The target was the small subunit of acetolactate synthase from a bacterium of the Terrabacteria group, and its sequence may represent just one domain of the protein. The binder was a nanobody, numbered here sequentially along its chain rather than by an antibody scheme.

Target sequence: MMEKFVIAILVDNQPGVLTRISSMFTRRGFNIDSLTVGETEDPNLSRITIVTHGDDSVRKQIIKQCKKLYNVMEVKVMDEEQSVKRELALIKLRNRPETRQDILSAVDIFRSKIIDYSPNTLCVEITGETSKINAFIAAVQPIGILEMCRTGIVSLDRGCTYLNRNTRTTEDQKVE

Starting nanobody: EVQLVESGGGLVQAGGSLRLSCVASGITLAGDILAWYRQPPGNERDWVATIGDDKTVEADSVKGRFTVSRDNAKNTLYLQMNSLEPEDTATYYCWDFDYEIWGQGTLVTVSS

Predicted structure:
Amino acid sequence: MMEKFVIAILVDNQPGVLTRISSMFTRRGFNIDSLTVGETEDPNLSRITIVTHGDDSVRKQIIKQCKKLYNVMEVKVMDEEQSVKRELALIKLRNRPETRQDILSAVDIFRSKIIDYSPNTLCVEITGETSKINAFIAAVQPIGILEMCRTGIVSLDRGCTYLNRNTRTTEDQKVE
Amino acid sequence: EVQLVESGGGLVQAGGSLRLSCVASGITLAGDILAWYRQPPGNERDWVATIGDDKTVEADSVKGRFTVSRDNAKNTLYLQMNSLEPEDTATYYCWDFDYEIWGQGTLVTVSS
Repeated sequence: MMEKFVIAILVDNQPGVLTRISSMFTRRGFNIDSLTVGETEDPNLSRITIVTHGDDSVRKQIIKQCKKLYNVMEVKVMDEEQSVKRELALIKLRNRPETRQDILSAVDIFRSKIIDYSPNTLCVEITGETSKINAFIAAVQPIGILEMCRTGIVSLDRGCTYLNRNTRTTEDQKVE
Repeated sequence: EVQLVESGGGLVQAGGSLRLSCVASGITLAGDILAWYRQPPGNERDWVATIGDDKTVEADSVKGRFTVSRDNAKNTLYLQMNSLEPEDTATYYCWDFDYEIWGQGTLVTVSS
């Protein structure tokens, strides 16, 4: 069964680490639906969030291959029910008098923000889970989307569980 | 236990109407952004309609035919479906954007 899943990868903040991960995906034919990378609370570490799809065999192989890479400190498949996920999108819409009220209503319903406003265009900032962003996009599609960009997903475990740069002491993985 | 439970699905002839309900337990729906989605047989889940506090927005394909509403006192989300078409055949799910949970779904079949 092909399923979508989210992988968190904790890496040394060193040149070339992202290239090695993306190259491994390419060489093995793994899909990358989205990829997000940024520094962590430790400036020596970066966190990569990859959304991909595949069966159970592909998922297990991705984990194994990521763990073999030199600069990878930890790899985890994020549990859908036990994690938070967020994404930001910027969406530029055509601004016409006949549709302006529909835009303002959608922005309000989805708790989003107009961050730029011109006589002919406006830009909406929306954050949330992918389903929220996709629903907003569907709601405003008939009005005319001029351009859009999305960050991709960032994700953390709920509760006191967290990624540790070394798994030799399991007690370091929890914060009470 | 936190649950969303959809009901009200069934078999209906084209042109008919159905009213779906989604009752929450273990959480309070008031103040949340709520939505209906549907999954046609063999297809991906599609967005149908969203309701905030007092405003709604519907997908273009159902605009004018479907109305989403909520009763916060009953902790319930509703979808009134009118002028049903065979293309509306799907399993309908409720979704809470704030708590981020799905219901188990209720099947709607529209015969021609």

The site on the target combined a largely nonpolar helical patch (I109, F110, A135, A138, A139 and P142) with polar and charged residues: D108, S131 and K132 in helices, R86 and E129 in strands, and R111 and R158 in loops. Every structure and every effect on binding described here came from computation, not experiment. Each variant was made from, and compared with, the best design so far, called the incumbent.

## Leucine at position 57

Changing V to L at position 57, in CDR2, made the modelled interaction weaker. Valine had packed against the target's I109, F110 and A139, whereas leucine reached A106 and let go of A139. The binder's Y37 and W102 gained packing on target S131, but this evidently did not compensate.

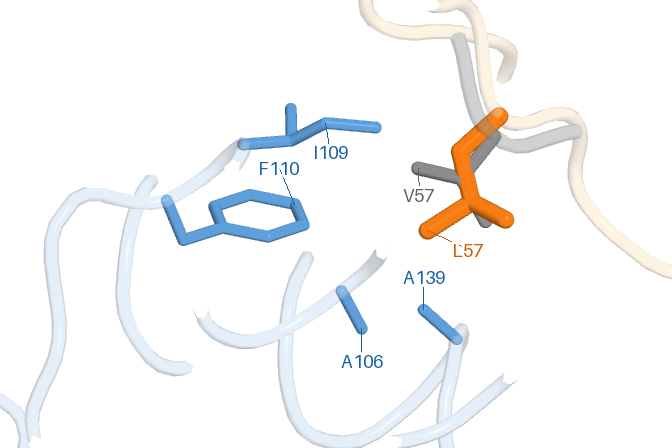
V to L at position 57 is shown beside target A106, I109, F110 and A139, with the old side chain gray, the new one orange and the target's residues blue. In every panel, a dashed line is a polar contact in that particular model; the description keeps to bonds found in a majority of the models.

## Tryptophan at position 31

The variant with G to W at position 31, in CDR1, ranked lower. The backbone hydrogen bond to target R111 survived, and the binder's D53 gained a salt bridge to that arginine. The large indole ring found no partner, but the contacts did not explain the decline.

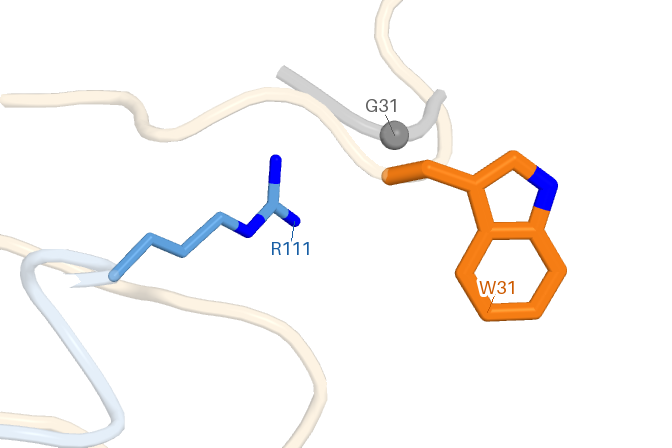
G to W at position 31 is shown with target R111.

## Phenylalanine at position 57

Mutation of V to F at position 57 was predicted to be damaging. The ring kept the target's I109 and A139 and extended to D102, S105 and A106, but lost F110. Elsewhere, the binder's E100 lost its salt bridge to target R158. Touching more of the target did not ensure a better design.

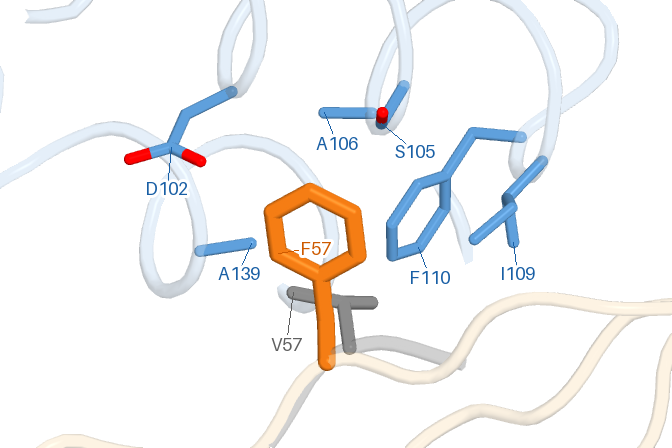
V to F at position 57 is shown among target D102, S105, A106, I109, F110 and A139.

## Positions 52 and 98

Together, G to K at position 52 in CDR2 and D to P at position 98 in CDR3 left the ranking about the same. Glycine had only grazed target I109. Lysine packed on I109 and R111 and formed both a salt bridge with D108 and a hydrogen bond to its backbone, though it placed a positive charge near R111. Proline gave up the aspartate's salt bridge to R111, while the binder's V57 lost A139 and its E100 lost R158. Gains and losses may have cancelled, and neither mutation was kept.

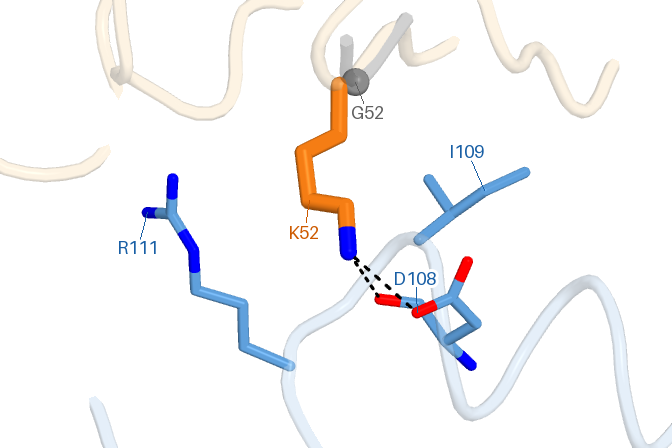
G to K at position 52 is shown with target D108, I109 and R111.

## Isoleucine at position 57

Replacing V with I at position 57 was predicted to be tolerated. Isoleucine, branched near the backbone like valine, preserved the packing on target I109, F110 and A139. Its added contact with A106 brought no clear benefit, so valine stayed.

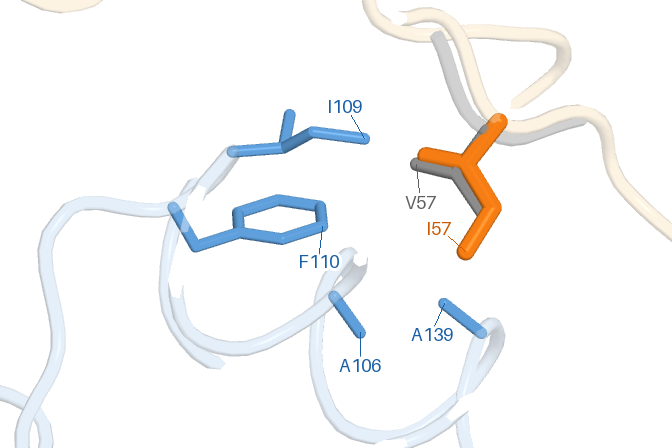
V to I at position 57 is shown beside target A106, I109, F110 and A139.

## Asparagine at position 52

With G to N at position 52, the modelled interaction became stronger. Where glycine had hardly met the target, asparagine packed on I109 and hydrogen-bonded to the backbone of D108 and I109. A short, neutral amide probably suited these exposed backbone groups, satisfying them without bringing charge near R111. The binder's W47 also gained F110, while V57 lost A139. This variant became the incumbent.

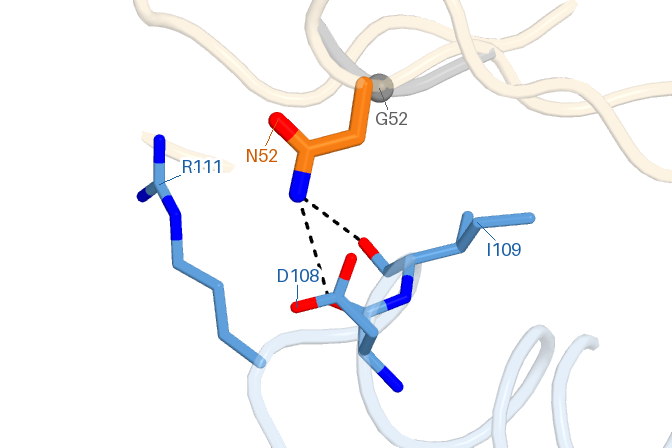
G to N at position 52 is shown with target D108, I109 and R111.

## Tyrosine at position 97

The mutation F to Y at position 97, in CDR3, made little difference to the ranking. Both rings packed on the target's F110 and K132, and the added hydroxyl formed no hydrogen bond with the target. Phenylalanine was retained.

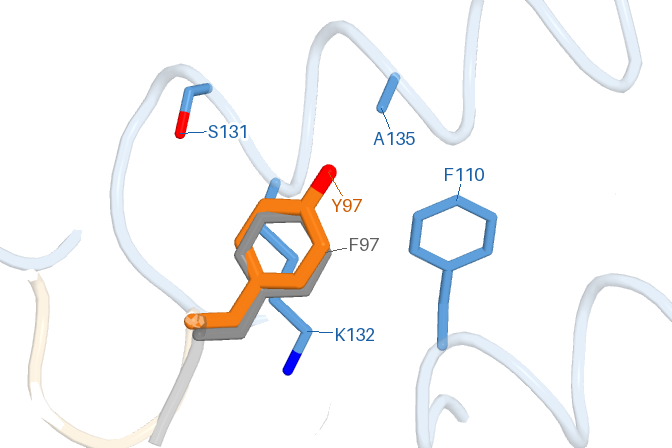
F to Y at position 97 is shown near target F110, S131, K132 and A135.

## Methionine at position 33

Changing I to M at position 33, in CDR1, was predicted to be advantageous. Both residues packed on target F110 and R111, and the binder's F97 lost its contact with F110, so the contacts alone did not account for the gain. The flexible, unbranched methionine may have fitted the same surface more comfortably. It joined N52 in the incumbent.

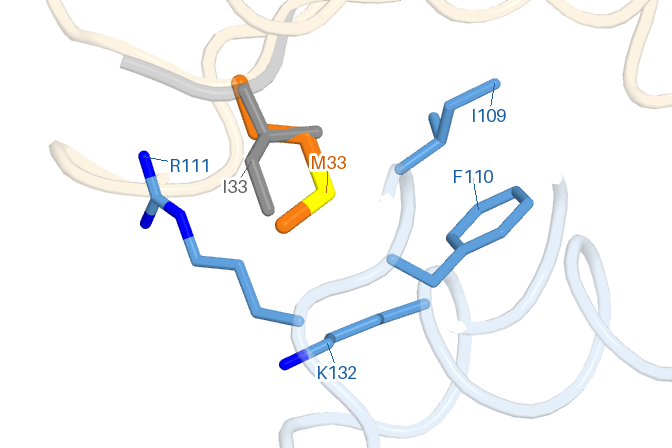
I to M at position 33 is shown with target I109, F110, R111 and K132.

## Aspartate at position 31

Substitution of G to D at position 31 left the modelled interaction essentially unchanged. The hydrogen bond to target R111 still came from the backbone, and the carboxylate formed no salt bridge with it. Glycine stayed.

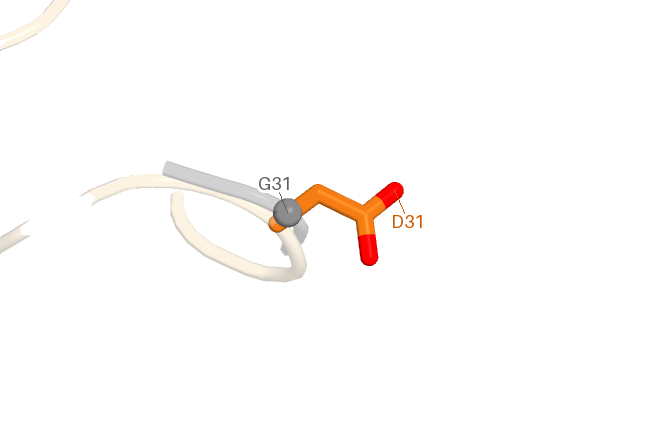
G to D at position 31 is shown, with no target residue near enough to be drawn.

## Positions 95 and 99

The variant combining W to R at position 95 with Y to A at position 99, both in CDR3, ranked higher. Arginine kept the hydrogen bond that tryptophan had made to target S131 and added a salt bridge to E129. Neither residue at position 99 made a lasting target contact. Nearby, the binder's M33 gained packing on K132, and F97 on S131.

Pairing the acidic E129 with a positive charge was a plausible source of the gain, but the mutations were not tested separately. Both entered the incumbent.

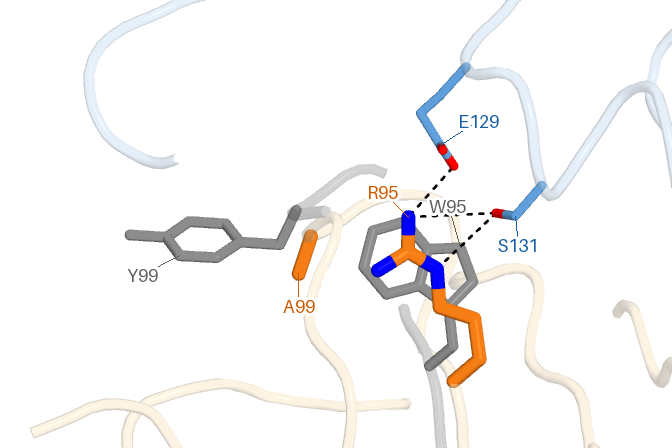
W to R at position 95 and Y to A at position 99 are shown with target E129 and S131.

## Positions 50 and 100

Combining T to V at position 50 in CDR2 with E to D at position 100 in CDR3 made the modelled interaction far weaker. Valine packed on target I109 and F110 as threonine had. Glutamate had bridged to both R86 and R158, but the shorter aspartate kept only R158 and lay close to the like-charged E129. The binder's D60 also lost target P142. Lost reach and charge repulsion offered a likely explanation, although a cost from removing the threonine hydroxyl could not be excluded.

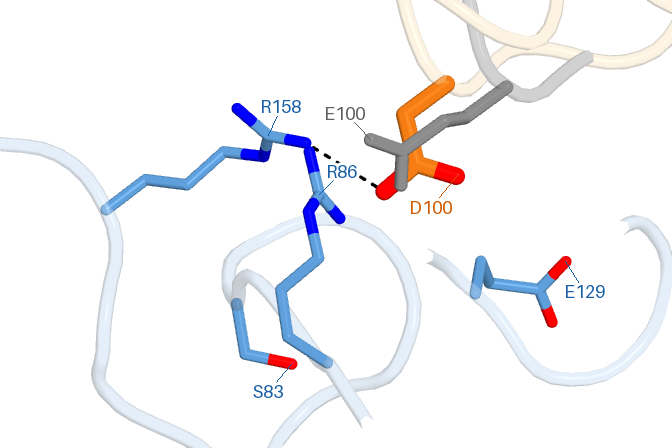
E to D at position 100 is shown with target S83, R86, E129 and R158.

## Tyrosine at position 57

The variant with V to Y at position 57 ranked about level with the incumbent. Valine by now packed on target I109 and F110; tyrosine exchanged F110 for D102, S105, A106 and A139. Phenylalanine had touched the same residues and ranked lower, so losing F110 was not necessarily costly. Here E100 kept its salt bridges, but both the ring and the surrounding design differed, leaving the cause uncertain. Valine remained.

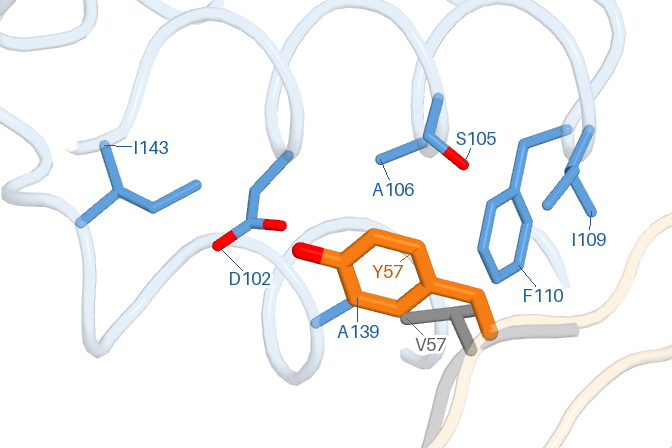
V to Y at position 57 is shown among target D102, S105, A106, I109, F110, A139 and I143.

## Arginine at position 33

Mutation of M to R at position 33 was predicted to be severely damaging. Methionine had packed on the target's F110, R111 and K132. Arginine hydrogen-bonded to the F110 backbone but packed only on R111, and its charge sat close to both R111 and K132. Repulsion and lost nonpolar packing probably outweighed the new bond.

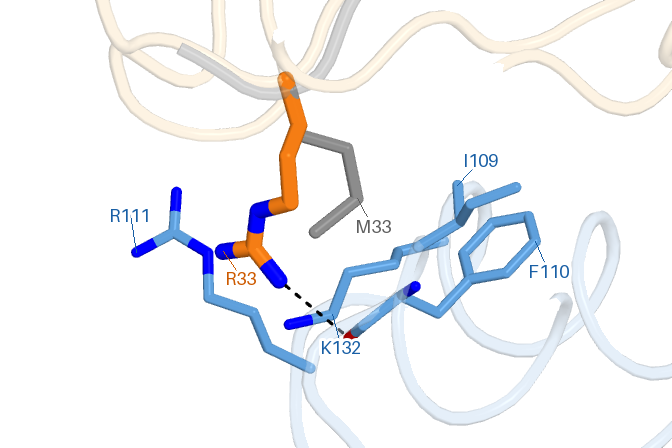
M to R at position 33 is shown with target I109, F110, R111 and K132.

## Glutamine at position 31

Changing G to Q at position 31 was predicted to be tolerated but offered no advantage, and it was not kept. As with every residue tried here, only the backbone bonded to target R111, suggesting that a side chain had little to contribute.

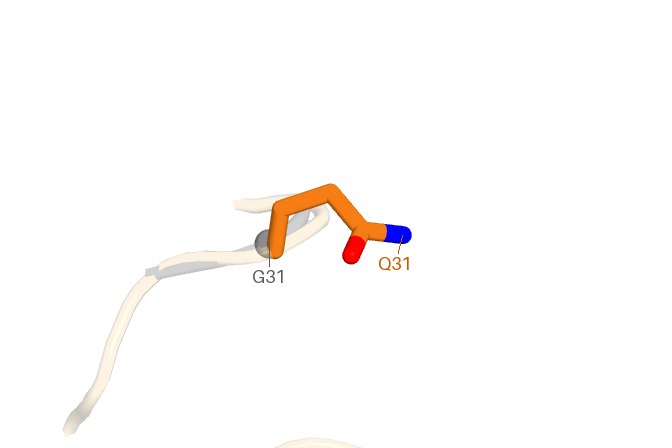
G to Q at position 31 is shown, with the target too distant for any residue to be drawn.

## Position 97 revisited

Tried in the newer incumbent, F to Y at position 97 again left the ranking about the same. Either ring now packed on target S131 and K132, so the hydroxyl still appeared dispensable. The binder's T50 lost its contact with I109, and phenylalanine was retained.

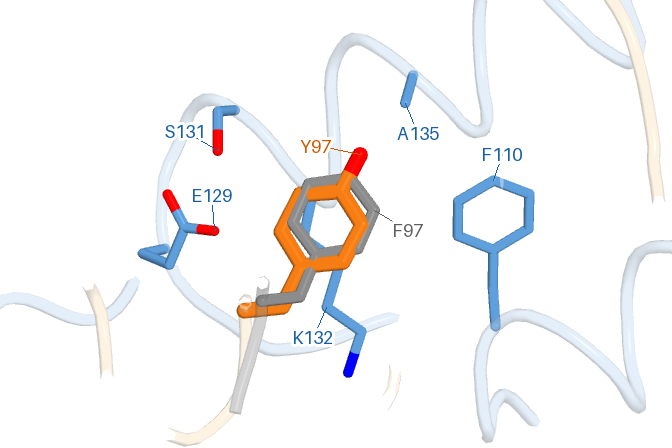
F to Y at position 97 is shown near target F110, E129, S131, K132 and A135.

## Tryptophan at position 98

The variant with D to W at position 98 ranked lower and was discarded. Aspartate had formed a salt bridge with target R111, whereas tryptophan only brushed R86 and R158. New hydrogen bonds from the binder's N52, A99 and E100 did not compensate, and T50 lost I109. The salt bridge probably mattered, which would fit the earlier proline variant if its accompanying lysine had offset the loss.

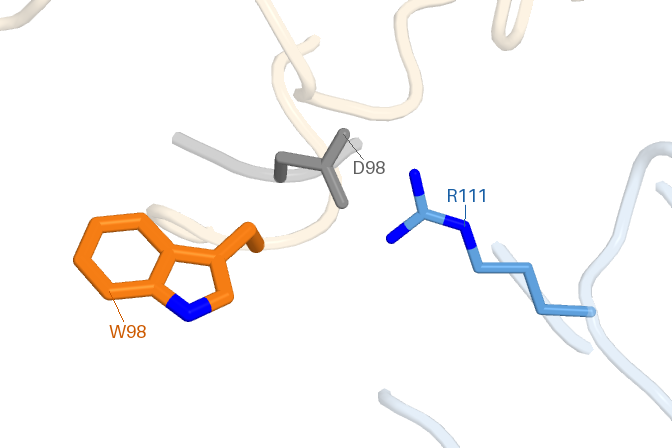
D to W at position 98 is shown with target R111.

## The resulting design

The best design carried I to M at position 33, G to N at position 52, W to R at position 95 and Y to A at position 99. It ranked far higher than the starting nanobody, and its interface was predicted with confidence.

Final nanobody: EVQLVESGGGLVQAGGSLRLSCVASGITLAGDMLAWYRQPPGNERDWVATINDDKTVEADSVKGRFTVSRDNAKNTLYLQMNSLEPEDTATYYCRDFDAEIWGQGTLVTVSS

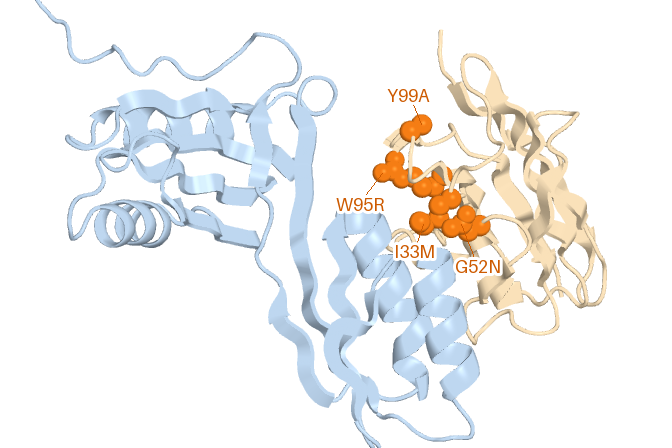
The final complex is shown with the target pale blue, the binder pale orange and the side chains that differ from the start as orange spheres.

## What the predictions favored

The predictions favored close packing around the target's I109 and F110, supplied by the binder's M33, T50 and V57, with a neutral amide at position 52 bonding to the target backbone. Methionine was preferred at position 33, and nothing tried at position 57 surpassed valine. Either F or Y served at position 97. Framework residues Y37, W47 and D60, never varied, met S131, the alanine patch and P142, respectively.

Around this packing, the favored design matched charges: binder K55 with target D108, R95 with E129, D98 with R111, and the long E100 with R86 and R158. The predictions argued against positive charge at position 33, tryptophan at position 31 or 98, leucine or phenylalanine at position 57, and shortening E100 together with valine at position 50.